# Fitting a minibinder to a gamma-glutamylcyclotransferase AIG2-like protein

A tryptophan sat on a loop of the target, a gamma-glutamylcyclotransferase AIG2-like domain-containing protein from an Acidimicrobiaceae bacterium. Around it, the site took in aromatic strand residues and several acidic side chains. The starting design was a 79-residue minibinder that met this surface with two helices and its loops.

Target sequence: MEALAVYGTLAPGEKNHWVLSRIGGEWCTGTVRGYTFEITWGAAEGYEGFVADESGGLVQVAVLRSSQLANRWREIDDFEGAGYERRSVDVTLGSGAVVAAQIYVALTDS

Starting binder sequence: QGRLNPTPEEKRRLRRIYRQLARQNPEFVDWDRRPAPGEEPRFKDRESERRFMRRFFRRIRPLMRRIRRRARREEAAAQ

Co-folded model of the target and the binder:
């Protein structure tokens, strides 16, 4: 069972959710520690990013939990593409349970 | 609450870095189109955009760390 946390246009009801909508699984909501930011200028306008930070704020995320994700990572990575890398983070669900999920981050040391 | 809000001065610094990086990396830019004043160059394709954005995010990392530290201090003071 794998999980993907999203904070932008891939979330249910958002512009690019169609990328994920055919992946069977369960959607729920949660929070992750960190910050989001948006680029509001130039050719990169509309880029959104997430920075994981245990001392940061609470970022609302939608979480897809699905066994099908293992076979879809390349497709999702290819869509996200420009300037993002996938990392594992801990997500606190509405129940209080903490689950590991993949999230796309805009800034990385790797 | 977890939203990073750069100041207008910080946004100008980020934009300046973006423009300088585009000029330094002409292989990623579509030179068949001249940008209007104030407009950013267009990328040749998605792979060029990907490579440029990775370099851009790496270049702004120190400034983004300073911005995040300020946001963290403000959030802690509000609690």
């Amino acid at each position: 069972m794998e999980a993907l946390a999203v904070y932008g246009t891939l979330a249910p009801g958002e512009k690019n959710h169609w990328v994920l909508s055919r992946i069977g699984g369960e959607w729920c909501t949660g929070t992750v520690r960190g910050y989001t930011f948006e680029i509001t200028w130039g050719a990169a306008e509309g880029y959104e990013g997430f920075v994981a930070d245990e001392s940061g704020g609470l970022v609302q995320v939608a979480v897809l939990r699905s066994s099908q994700l293992a076979n879809r990572w390349r497709e999702i990575d290819d869509f996200e593409g420009a300037g993002y890398e996938r990392r594992s983070v801990d997500v606190t669900l509405g129940s209080g349970a903490v689950v590991a999920a993949q999230i796309y981050v805009a800034l990385t040391d790797s | 609450q977890g939203r990073l809000n750069p100041t207008p001065e910080e946004k100008r610094r980020l934009r300046r870095i973006y423009r300088q990086l585009a000029r330094q990396n002409p292989e990623f830019v579509d030179w068949d189109r001249r940008p209007a004043p104030g407009e950013e160059p267009r990328f040749k394709d998605r792979e060029s955009e990907r490579r440029f954005m990775r370099r851009f995010f790496r270049r702004i990392r120190p400034l983004m760390r300073r911005i995040r530290r300020r946001a963290r201090r403000e959030e802690a003071a509000a609690q």

All structures and effects on binding were computed, not measured, and reflect how a structure prediction model judged the interface. Each step was compared with the baseline, the best design up to that point.

## Step 1: E49A

In the presence of E49A, predicted binding to the target appeared diminished. E49, in the binder's second helix, had packed against target Y47 and formed a hydrogen bond with it. Alanine has neither the reach nor the carboxylate for that role. The variant gave no reliable pose, so losing this contact was only a plausible explanation. E49 was retained.

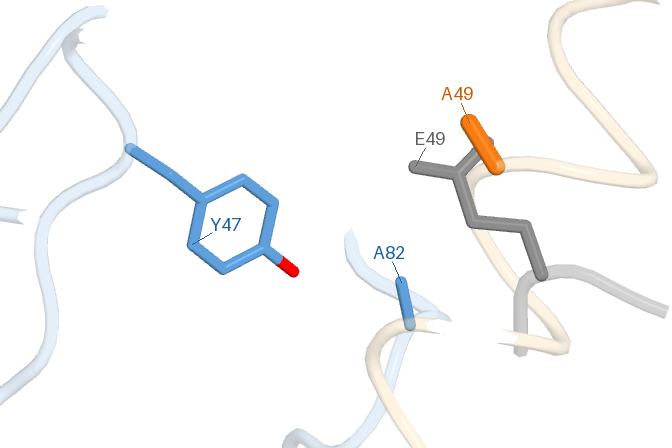
Binder substitution E49A near target Y47 and A82, with the old side chain in gray, the new one in orange and target residues in blue. In every panel, a dashed line is a polar contact in that particular model; the discussion ignores those that don't recur across predictions.

## Step 2: E75D

On this prediction, E75D would make binding much stronger. Near the end of the second helix, E75 had only grazed target Y35, G56 and G57, and the shorter aspartate merely brushed Y35.

The larger changes lay elsewhere. Binder K11 gained a salt bridge with target E38 and packing on T40, while binder R15 traded packing on W41 for a salt bridge with E45. Binder E49 and M53 lost packing on target Y47 and A44, respectively. The new charge pairs may have helped, but the local contacts did not explain the gain. E75D entered the baseline.

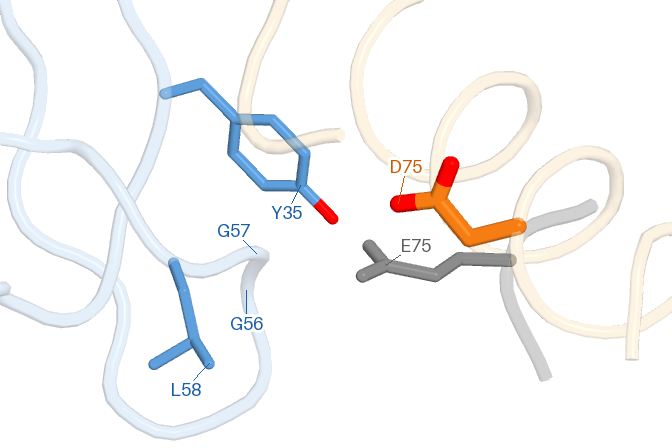
Binder substitution E75D with target Y35, G56, G57 and L58.

## Step 3: K11L

With K11L included, the binder was expected to underperform the baseline. In the first helix, lysine had paired with target E38 and rested against T40, whereas leucine packed on W41. Binder R15 also moved onto W41 and lost its salt bridge with E45, and binder R3 lost its bridge with target E48. Extra packing on the tryptophan apparently could not repay the lost charge pairs, and K11 stayed.

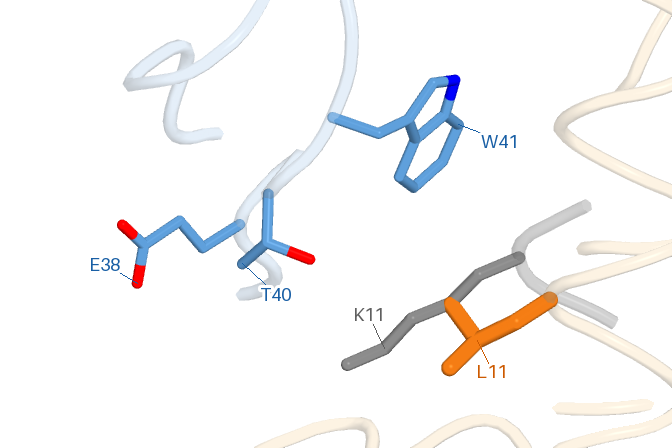
Binder substitution K11L with target E38, T40 and W41.

## Step 4: M64F

The computed consequence of M64F was greatly weakened binding. In the baseline, this second-helix methionine made only glancing contact with target T108. Phenylalanine packed on target F37 and L107, seemingly suitable partners for a nonpolar ring.

Although some contacts formed elsewhere, binder K11 lost its hold on target E38 and T40, and the bridge from binder R3 to E48 disappeared. Accommodating a rigid ring may have shifted the binder in a way that flexible methionine did not. The substitution was discarded.

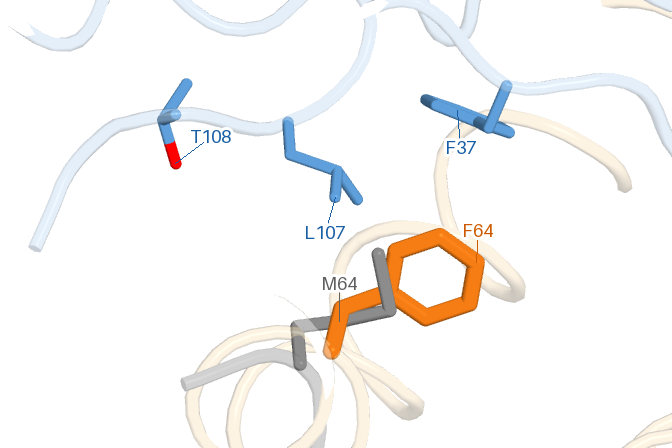
Binder substitution M64F with target F37, L107 and T108.

## Step 5: L14K

Evaluating L14K suggested far poorer binding in the model. L14, in the first helix, had packed against target W41, and the lysine variant could not be placed with confidence. A charged side chain is costly to bury, so it probably made a poor replacement for leucine against the indole ring. L14 remained.

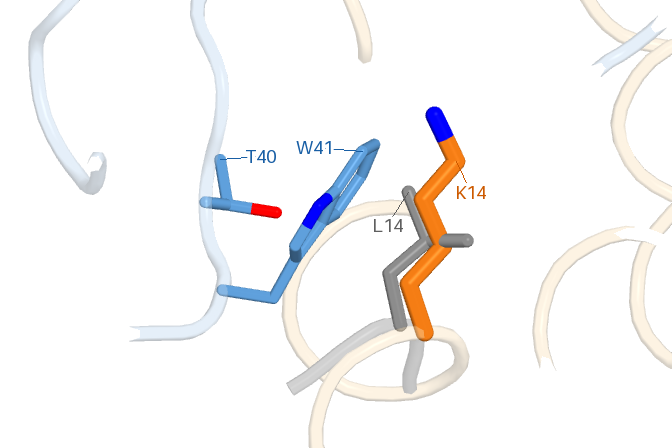
Binder substitution L14K, laid onto the earlier design's pose, with target T40 and W41.

## Step 6: E40Q

Should the binder carry E40Q, its affinity was predicted to fall. Binder E40 lay in a loop, against target G42 and close to the like charge of target E45. Glutamine removed that charge, kept the packing and added a hydrogen bond to the G42 backbone. Binder R72 and D75 also gained contacts with target Y35. These changes looked favorable and did not account for the decline. The baseline was unchanged.

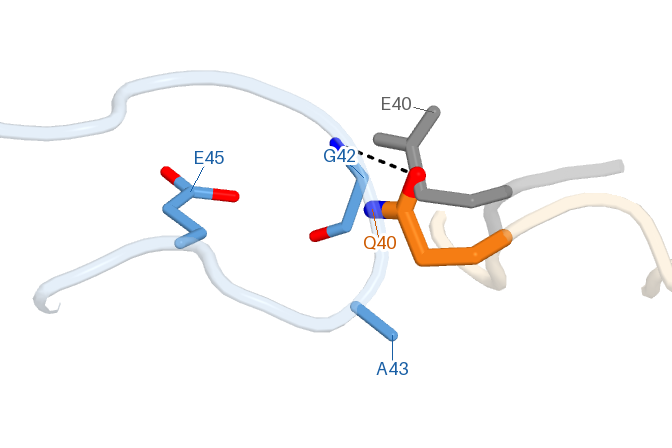
Binder substitution E40Q with target G42, A43 and E45.

## Step 7: F56W

With F56W present, modelled binding appeared sharply diminished. Both the old and new rings at this second-helix position packed on target W41. However, binder K11 lost its contacts with target E38 and T40, and binder R15 lost its bridge to E45. A new hydrogen bond from binder D75 to target Y35 evidently did not compensate. The bulkier indole may have pushed the neighboring first helix out of register, and F56 was kept.

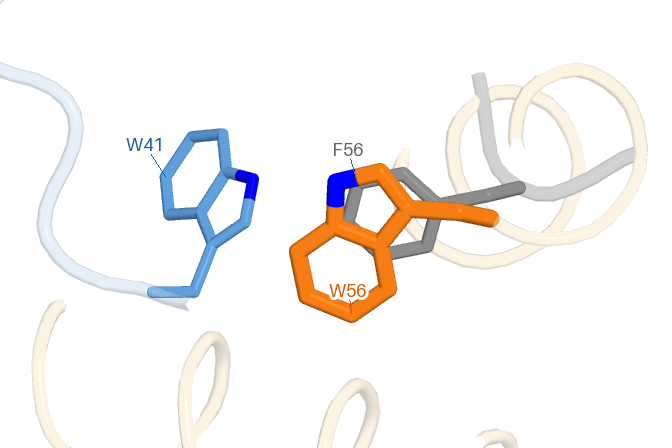
Binder substitution F56W with target W41.

## Step 8: E40W

According to the prediction, E40W would make binding stronger. Where glutamate had packed only on target G42, tryptophan spread across T40, W41, G42 and E45 and formed a hydrogen bond with E45. Binder R15 gave up its salt bridge with E45 and packed on T40.

Because glutamine had also removed the negative charge and fared worse, relief of repulsion was unlikely to be the whole reason. More probably, the broad indole covered the target loop while its NH supplied a hydrogen bond donor. E40W joined E75D in the baseline.

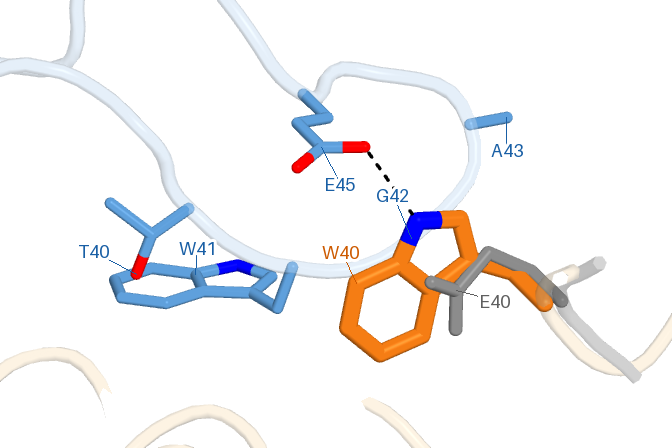
Binder substitution E40W with target T40, W41, G42, A43 and E45.

## Step 9: L4Y

As long as it included L4Y, the binder was predicted to fall far short of the baseline. L4, in the N-terminal loop, had packed on target Y35 and F37 while its backbone hydrogen-bonded to that of T36. No dependable pose emerged with tyrosine. Its larger side chain may have prevented the close approach that backbone pairing requires. L4 was retained.

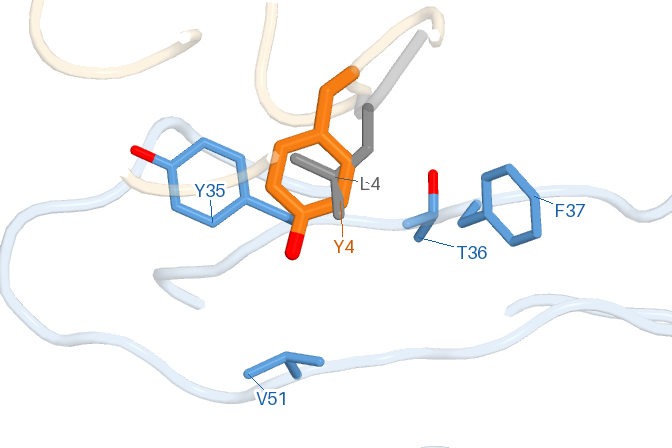
Binder substitution L4Y with target Y35, T36, F37 and V51.

## Step 10: L4F

The predicted result of L4F was severely weakened binding. As with tyrosine, the model found no trustworthy arrangement to replace leucine's contacts with target Y35, T36 and F37. Since phenylalanine has no hydroxyl, ring size or shape was the likelier problem in both variants. Leucine again stayed.

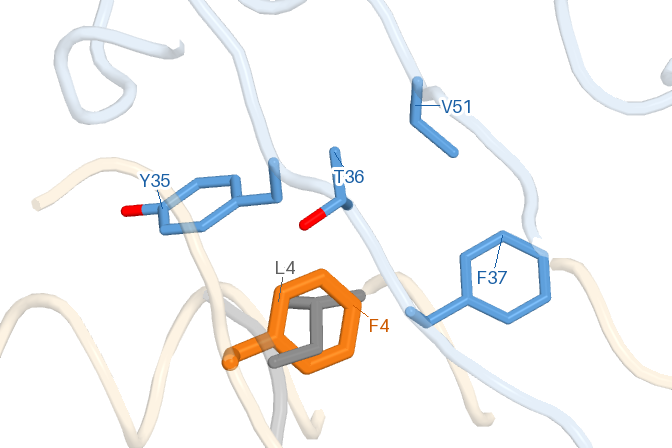
Binder substitution L4F with target Y35, T36, F37 and V51.

## Step 11: R72L

Assessment of R72L pointed to poorer predicted binding. Late in the second helix, arginine had formed a salt bridge with target D53 and packed on S55. Leucine only skimmed target Y35 and S55, and binder M64 lost packing on F37. This polar edge of the site seemed to suit a long, positive side chain, and R72 was kept.

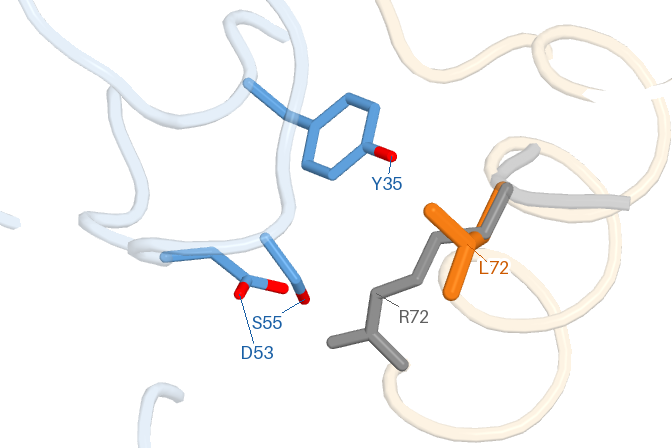
Binder substitution R72L with target Y35, D53 and S55.

## Step 12: R54Q

Were the binder to carry R54Q, its computed affinity would hold about steady. This second-helix arginine had made only marginal contact with target E85, and glutamine was similarly marginal at L107. Binder M64 lost packing on target F37 with little apparent cost. Unlike R72, R54 had no salt bridge to lose, which may explain the tolerance. The substitution was not carried forward.

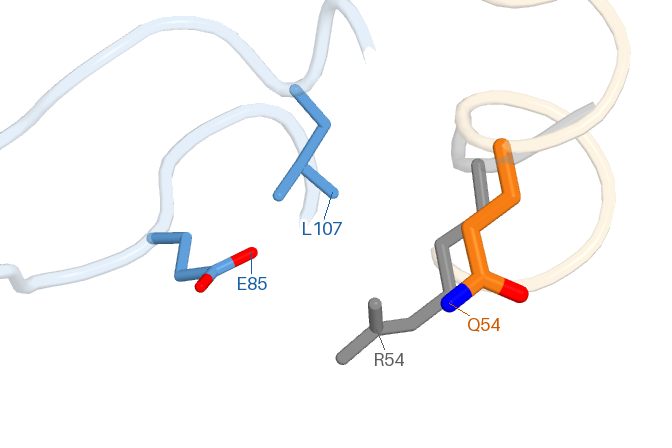
Binder substitution R54Q with target E85 and L107.

## Step 13: R12A/F56Y/F57Q

In the presence of R12A/F56Y/F57Q, predicted binding appeared enhanced. Position 12, in the first helix, made no lasting target contact before or after, and Y56 packed on target W41 as phenylalanine had. The clearest change came at neighboring position 57. Phenylalanine had packed on target W41, G83, A106 and L107, whereas glutamine kept the L107 contact and hydrogen-bonded to the backbone of A106 and T108. An amide can both donate and accept hydrogen bonds, which suits exposed backbone.

Elsewhere, binder R15 regained its bridge with target E45, and binder R3 packed on T36. Binder R61 exchanged its salt bridge with target D109 for packing on S110, and binder M64 left F37. This step could not apportion credit among the substitutions, and all three entered the baseline.

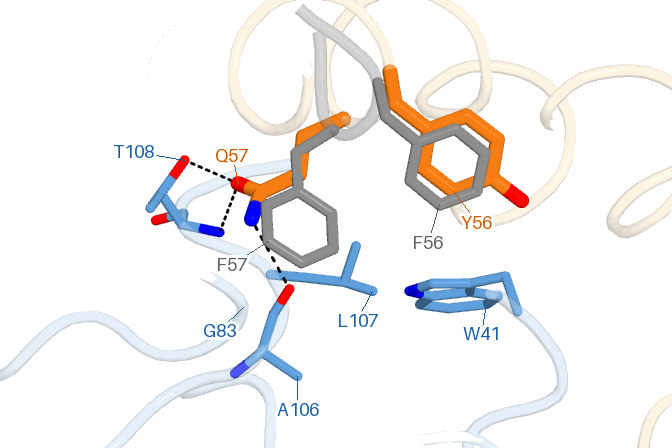
Binder substitutions F57Q and F56Y with target W41, G83, A106, L107 and T108.

## Step 14: Y56H

By this prediction, Y56H would make binding much weaker. Tyrosine had packed on target W41, but the histidine variant yielded no convincing pose. Imidazole is smaller and more polar, and probably offered too little nonpolar surface. Taken with F56W, this suggested that an aromatic ring of just any size would not serve. Y56 stayed.

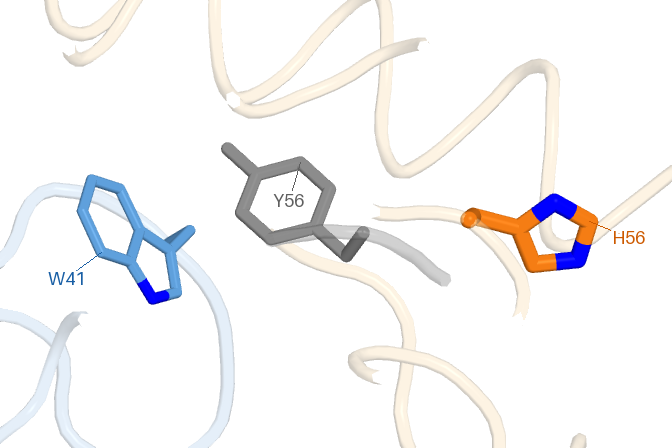
Binder substitution Y56H, laid onto the earlier design's pose, with target W41.

## Step 15: Y56F

With Y56F included, the binder was expected to track the baseline closely. Phenylalanine packed on target W41 just as tyrosine did, so the hydroxyl seemed dispensable. This reversal implied that the gain in step 13 came mainly from R12A, F57Q or both. The baseline kept Y56.

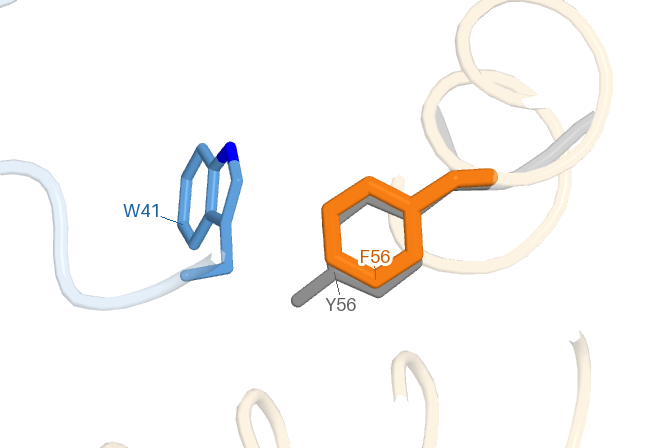
Binder substitution Y56F with target W41.

## Step 16: R46K

The modelled consequence of R46K was essentially preserved binding. In the second helix, arginine had engaged target D78 through packing, a salt bridge and a hydrogen bond to its backbone. Lysine scarcely reached D78, and binder Q57 lost packing on target L107. Either the D78 contacts contributed little or the retained positive charge sufficed. R46 remained.

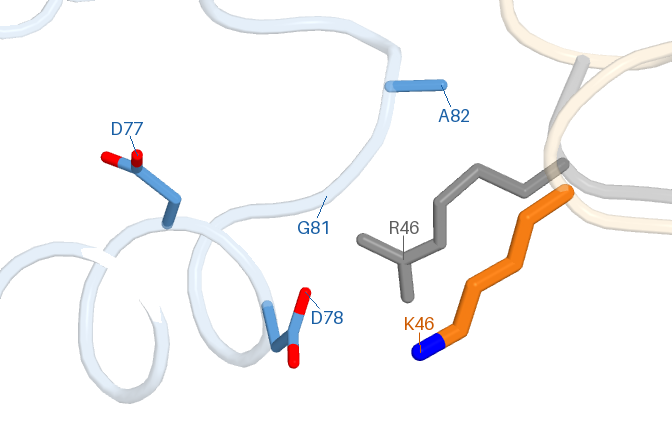
Binder substitution R46K with target D77, D78, G81 and A82.

## The resulting design

The best design came from step 13 and carried R12A/E40W/F56Y/F57Q/E75D. Its predicted binding was far better than that of the starting design, and its interface was modelled with confidence.

Final binder sequence: QGRLNPTPEEKARLRRIYRQLARQNPEFVDWDRRPAPGEWPRFKDRESERRFMRRYQRRIRPLMRRIRRRARREDAAAQ

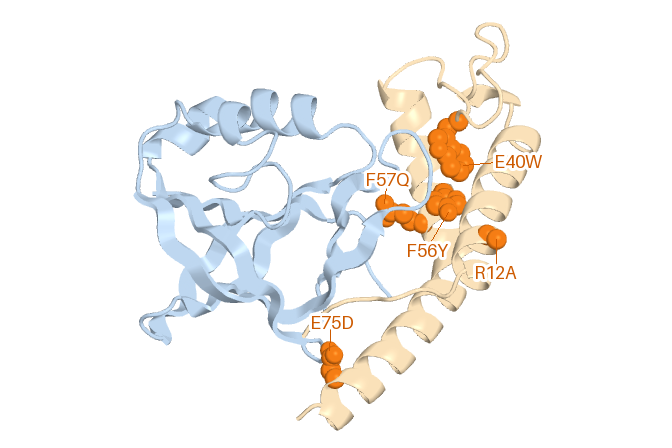
The whole final complex, with the target in pale blue, the binder in pale orange and side chains that differ from the start as orange spheres.

## What the predictions favored

The predictions favored nonpolar packing around target W41, with leucine at binder position 14 and phenylalanine or tyrosine at 56. Tryptophan at 40 covered the same target loop and hydrogen-bonded to E45. Along the target strand, leucine at 4 fitted against Y35 and F37 while pairing its backbone with T36. Near target L107, methionine suited 64, and glutamine at 57 reached the backbone, although its benefit was never separated from that of R12A.

Around this core, the model preferred lysine at binder position 11, near target E38 and T40, and arginine at 72, opposite D53. Glutamate outperformed alanine at 49, and aspartate was strongly favored over glutamate at 75 for reasons that remained unclear. Positions 46 and 54 each tolerated a polar replacement.

The changes to avoid, on these predictions, were aromatic rings at 4 or 64, lysine at 14, glutamine at 40, tryptophan or histidine at 56, and leucine in place of the positive residues at 11 and 72.